The target is a nuclear transport factor 2 family protein from Priestia megaterium.

Target sequence: MNYLPLSIGGFFQFANDNNYKNFMGVFTKDAYVFDEKKKIKGIEAIEKWSENAIFNPNVKFKIKNYTEQGDRITVTVEVDGDFDKTDLPSPLLIDHRFKLRSGKIEELICSETKHITS

Starting nanobody, numbered sequentially along the chain: QVQLVESGGGLVQAGGSLRLSCAASGATFSLYNMTWFRQAPGKEREFVAAVGLRRPETTYLPSVKGRFTISRDNAKNTVYLQMSSLKPEDTAVYYCGGFSFDLDSGGDIKTYWGQGTQVTVSS

None of these binders has been made or tested, so all structures and effects on binding are predictions.

## Trial 1: Ile109Lys

The Ile109Lys variant is predicted to be far less able to bind the target. Ile109, in CDR3, lies against the target's Phe12, Phe61 and Ile63, a hydrophobic patch between helix and strand. With lysine, no reliable pose emerges, probably because this patch offers nothing to offset a charge. The starting nanobody remains the working design.

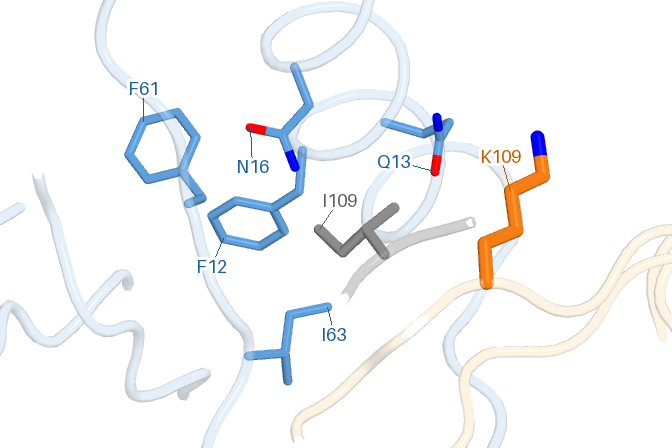
Ile109Lys near target Phe12, Phe61 and Ile63, with the old side chain gray, the new one orange and target residues blue. In every panel, a dashed line is a polar contact in that particular model; some don't hold up in repeat predictions, and the text doesn't count them.

## Trial 2: Asn33Thr + Leu103Lys

Asn33Thr + Leu103Lys appears to impair predicted binding severely. Asn33, in CDR1, touches target Tyr3 and Leu6 and hydrogen-bonds to the backbone of Leu4. Leu103, in CDR3, rests on target Asn2, Ile63 and Lys64, where another lysine might be repelled. The variant cannot be placed confidently, and either change could be responsible. Neither is kept.

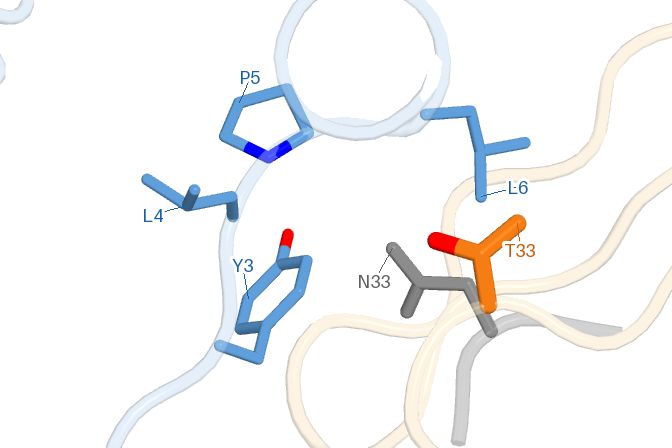
Asn33Thr beside target Tyr3, Leu4, Pro5 and Leu6.

## Trial 3: Gly52Tyr + Thr59Arg

With Gly52Tyr + Thr59Arg, the modelled interface is likely much worse than that of the working design. Both CDR2 residues only graze target Leu6, and Gly52 also brushes Tyr3. Two much larger side chains may crowd this region, though with no dependable pose that is only a guess. Both changes are dropped.

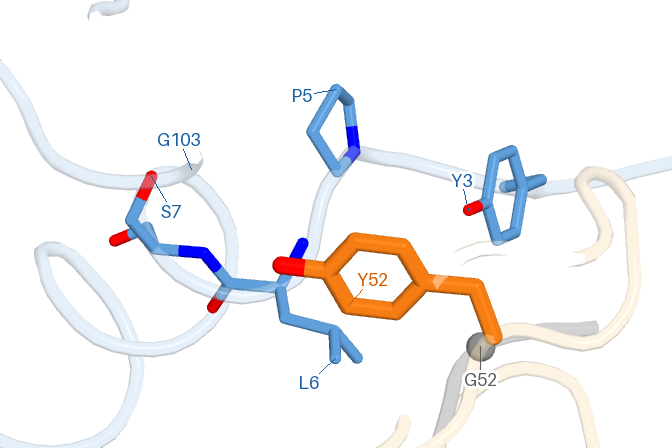
Gly52Tyr laid onto the earlier pose, near target Tyr3, Pro5, Leu6 and Ser7.

## Trial 4: Ala50Tyr

For Ala50Tyr, the predicted outcome is a loss of affinity. Ala50, in CDR2, sits directly against the target's Leu6. The tyrosine variant has no convincing pose, which suggests that a gap suited to a methyl group cannot take a ring. Alanine stays.

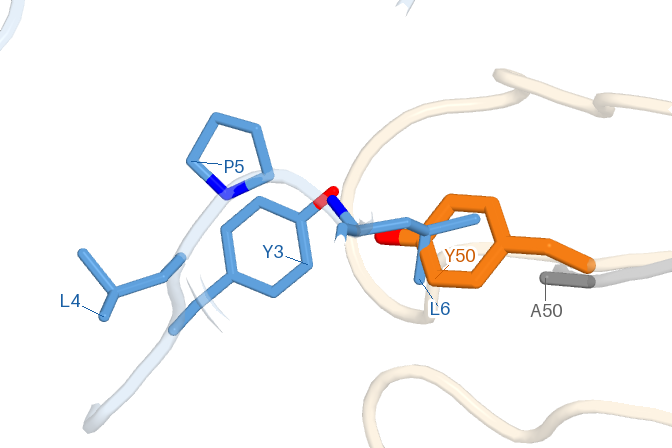
Ala50Tyr laid onto the earlier pose, beside target Tyr3, Leu4, Pro5 and Leu6.

## Trial 5: Leu103Gly

Leu103Gly is expected to leave the nanobody less able to bind. Glycine removes the side chain that covers target Asn2, Ile63 and Lys64, and the pose becomes uncertain. Lost hydrophobic contact and a looser CDR3 are both plausible causes. Leucine is retained.

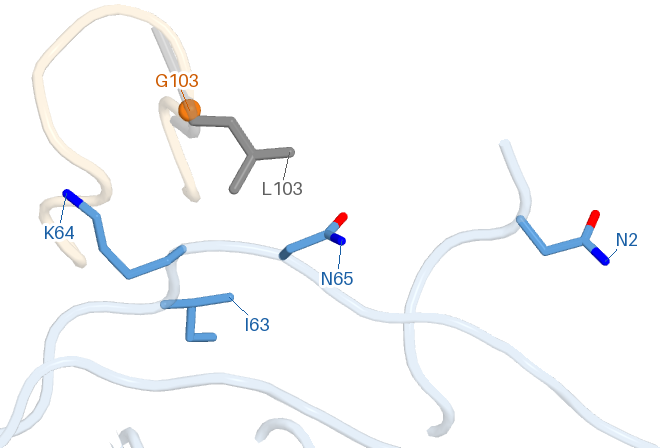
Leu103Gly next to target Asn2, Ile63, Lys64 and Asn65.

## Trial 6: Asp108Glu

Asp108Glu appears to improve binding in the prediction. This CDR3 residue forms a salt bridge with Lys62 on the target's strand both before and after the change. The extra methylene may let the carboxylate reach the lysine more comfortably, but the contacts themselves show no difference. Glu108 joins the working design.

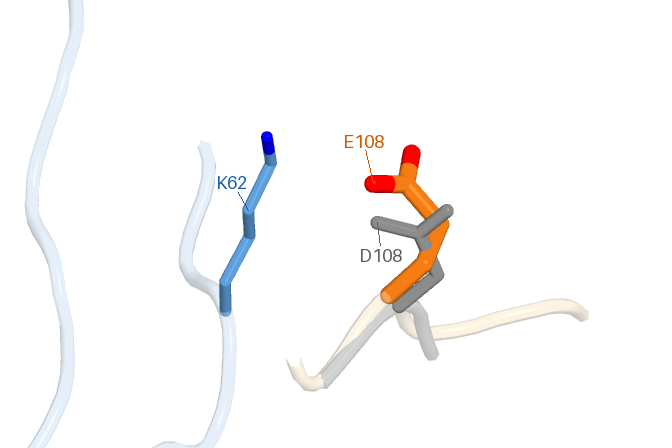
Asp108Glu beside target Lys62.

## Trial 7: Tyr32Gln + Asn33Ile

The computed interface for Tyr32Gln + Asn33Ile is likely better than that of the working design. In CDR1, Tyr32 lies against target Asn2 and hydrogen-bonds to its backbone, whereas glutamine only skims Asn2, Tyr3 and Leu4. Asn33, whose hydrogen bond in the working design goes to the backbone of target Leu6, gives way to an isoleucine that lies on both Leu6 and Gly9.

Elsewhere, framework Phe47 gains contact with target Asn22, while Phe101 loses target Asn2 and Ile109 loses target Phe12. Broader nonpolar cover of the helix may outweigh these losses, but neither change can be credited alone. Both are carried forward.

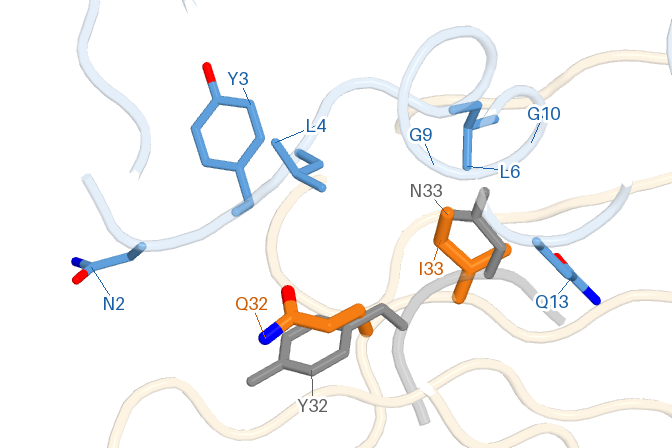
Tyr32Gln + Asn33Ile near target Asn2, Tyr3, Leu4, Leu6 and Gly9.

## Trial 8: Arg55His + Glu57Val

The prediction for Arg55His + Glu57Val is a large loss of affinity. In CDR2, histidine keeps the contact that Arg55 makes with target Tyr3. Valine still touches target Leu6, but lacks the glutamate's contact with Pro5 and its hydrogen bond to the Leu6 backbone. Losing that polar anchor is the likelier explanation, although the histidine may contribute. The pair is discarded.

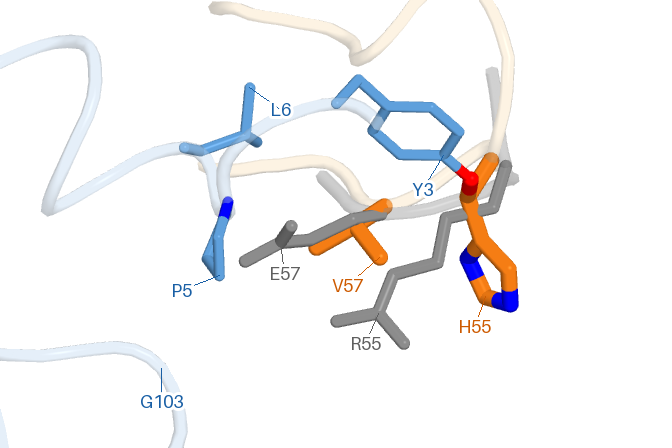
Arg55His + Glu57Val near target Tyr3, Pro5 and Leu6.

## Trial 9: Gly52Ser + Phe101Leu

The Gly52Ser + Phe101Leu variant is predicted to be better able to bind the target. Ser52, like the glycine, makes only glancing contact with target Leu6. In CDR3, Phe101 spans target Leu4, Ile63 and Tyr66, while leucine reaches just Ile63.

Two hydrogen bonds to the target's backbone appear, from Gln32 to Leu4 and from Arg54 to Asn2. A smaller residue at 101 may let the target's N-terminal loop settle against the binder, though the serine's part cannot be separated. Both changes enter the working design.

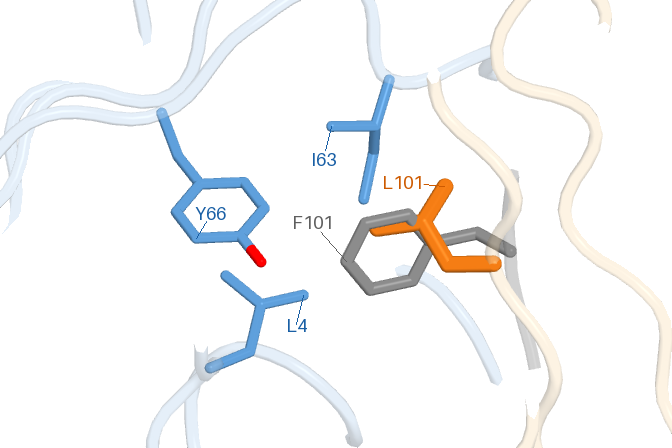
Phe101Leu beside target Leu4, Ile63 and Tyr66.

## Trial 10: Gly107Asn + Ile109Leu

Gly107Asn + Ile109Leu appears to weaken modelled binding sharply. Gly107 forms a backbone-to-backbone hydrogen bond with target Ile63, and Ile109 leans on the same residue. The variant yields no trustworthy pose. Asparagine could disturb the backbone pairing, or leucine's different branching could spoil the fit, so neither can be singled out. Both are set aside.

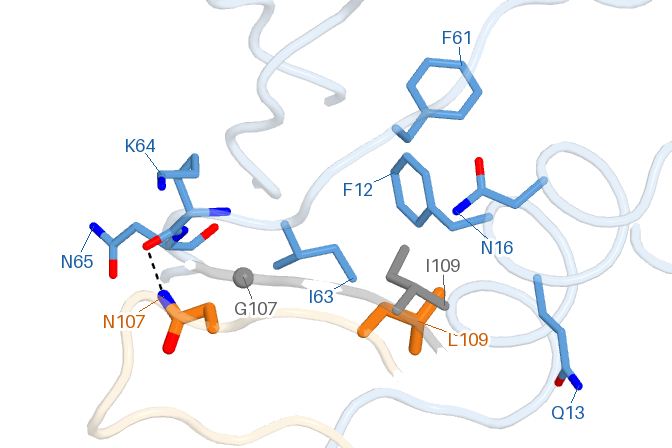
Gly107Asn + Ile109Leu near target Phe12, Phe61, Ile63 and Lys64.

## Trial 11: Phe99His

With Phe99His, the predicted interface is likely far poorer than that of the working design. Phe99, in CDR3, lies against Gln13 on the target's helix. Histidine is also a flat ring, yet the variant finds no reliable pose, perhaps because this site needs phenylalanine's larger, nonpolar face. Phe99 stays.

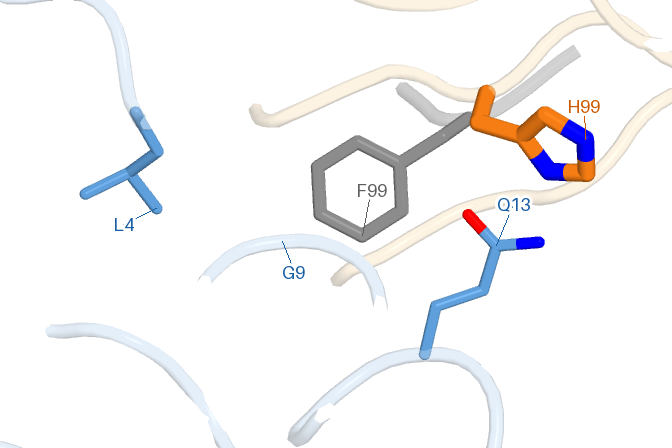
Phe99His near target Leu4, Gly9 and Gln13.

## Trial 12: Ile109Val

For Ile109Val, the expected outcome is a large drop in affinity. Valine still touches target Ile63, as isoleucine does, but the neighbouring salt bridge from Glu108 to target Lys62 disappears. One carbon fewer may be enough to shift this stretch of CDR3. Taken with the lysine and leucine variants, this suggests that shape matters here as well as hydrophobicity. Isoleucine is retained.

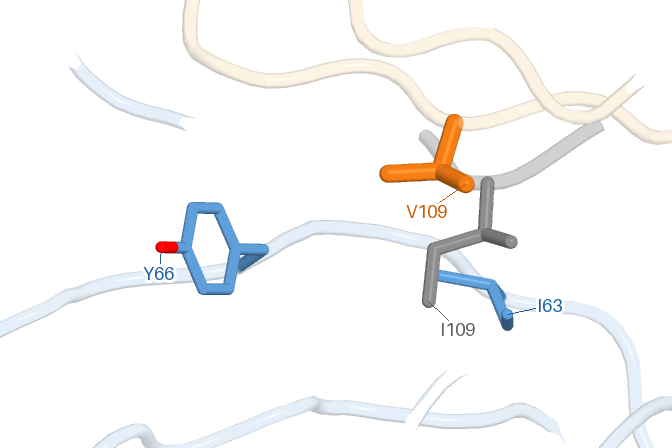
Ile109Val near target Ile63 and Tyr66, with the old binder laid onto the new pose.

## Trial 13: Thr58Val + Leu103Ser

Thr58Val + Leu103Ser is predicted to leave the nanobody much less able to bind. Position 58, in CDR2, just brushes target Leu6 with either side chain. Ser103 loses the leucine's hold on target Ile63 and makes no stable contact in its place. The Gln32 hydrogen bond to target Leu4 and the Glu108 salt bridge to target Lys62 also vanish. Since Leu103Gly is unfavourable by itself, the serine is the stronger suspect, though the valine is not cleared. Neither is kept.

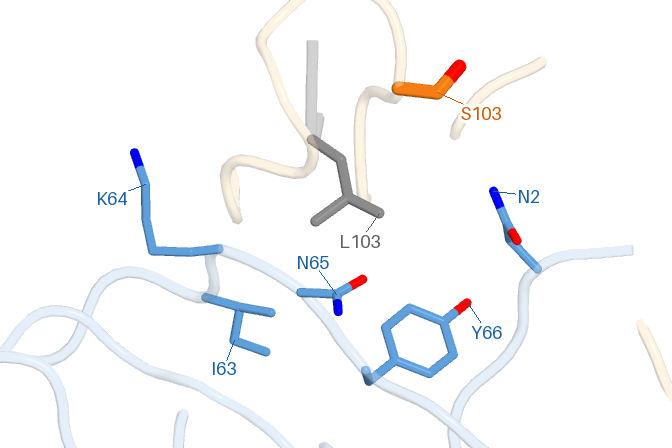
Leu103Ser near target Asn2, Ile63, Lys64 and Tyr66.

## Trial 14: Gly106Leu

Gly106Leu appears to impair computed binding severely. The backbone of Gly106 hydrogen-bonds to target Lys64, and with leucine the complex cannot be modelled with confidence. CDR3 may need a conformation here that glycine adopts easily, or there may be no room for a side chain. Glycine stays.

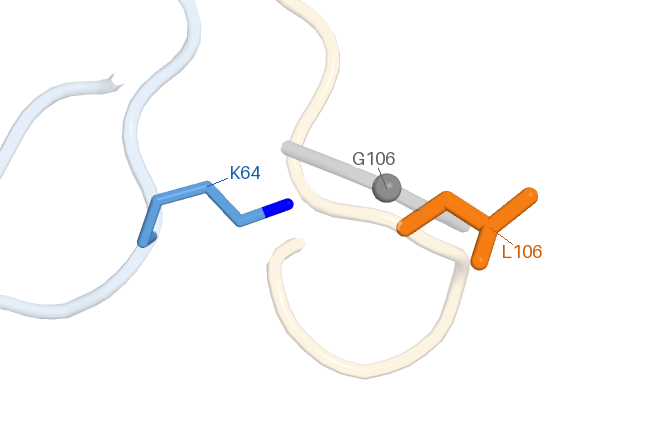
Gly106Leu laid onto the earlier pose, beside target Lys64.

## Trial 15: Ile33Tyr

The modelled interface for Ile33Tyr is likely better than that of the working design. By this stage, Ile33 touches only target Leu6. Tyrosine keeps that contact, extends over target Gly9 and Gln13, and hydrogen-bonds to Gln13 and to the backbone of Gly9 and Gly10. Binder Glu57 also gains a hydrogen bond to target Tyr3.

The two glycines probably leave the helix face open, so a ring can lie close and bring its hydroxyl to the exposed backbone. Tyr33 is kept.

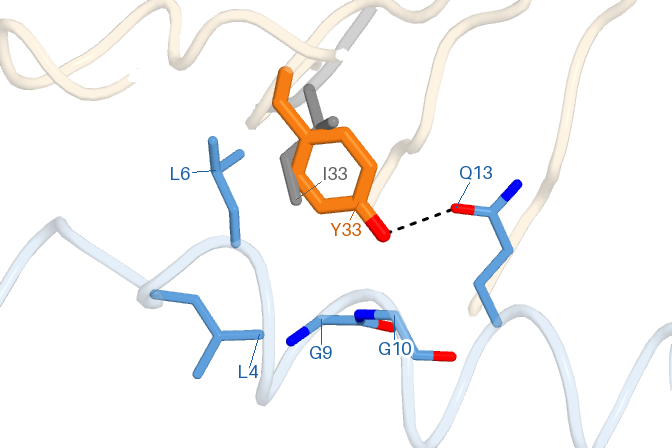
Ile33Tyr beside target Leu4, Leu6, Gly9, Gly10 and Gln13.

## What the target wants

The best design overall carries Tyr32Gln + Asn33Tyr + Gly52Ser + Phe101Leu + Asp108Glu. It is predicted to bind far better than the starting nanobody, with a confidently modelled interface.

Final sequence: QVQLVESGGGLVQAGGSLRLSCAASGATFSLQYMTWFRQAPGKEREFVAAVSLRRPETTYLPSVKGRFTISRDNAKNTVYLQMSSLKPEDTAVYYCGGFSLDLDSGGEIKTYWGQGTQVTVSS

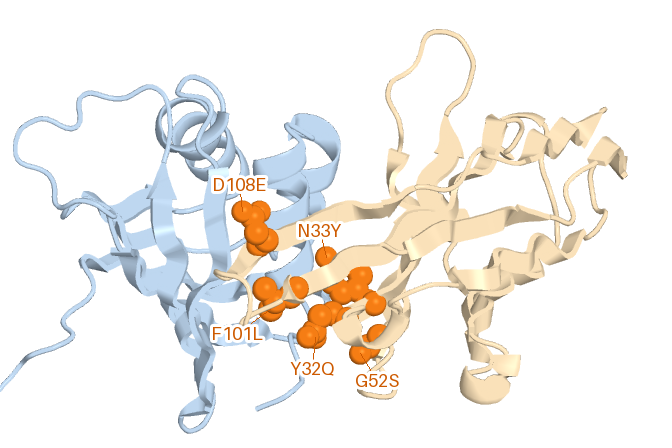
The final complex, with the target pale blue, the binder pale orange and the side chains that differ from the start as orange spheres.

Along the target's strand, the predictions favour a closely fitted CDR3. Leu101, Leu103 and Ile109 converge on target Ile63, Gly106 and Gly107 supply backbone hydrogen bonds, and glutamate at 108 does better than aspartate opposite target Lys62. Keep both glycines, and avoid small or polar residues at 103. At 109, even valine is a poor substitute for isoleucine.

On the helix, they favour aromatic side chains: tyrosine at 33, which offers both packing and hydrogen bonds, and phenylalanine rather than histidine at 99. Thr111 and framework residues 37, 45 and 47 add contacts further along the target, though no trial probes them.

Around the target's N-terminal loop and Leu6, they favour polar groups that reach its backbone, as Gln32, Arg54 and Glu57 do, with small residues at 50 and 52. Avoid bulk at 50, and be wary of enlarging 52 and 59 together or replacing Glu57 with a nonpolar residue, bearing in mind that those last two cautions rest on paired changes.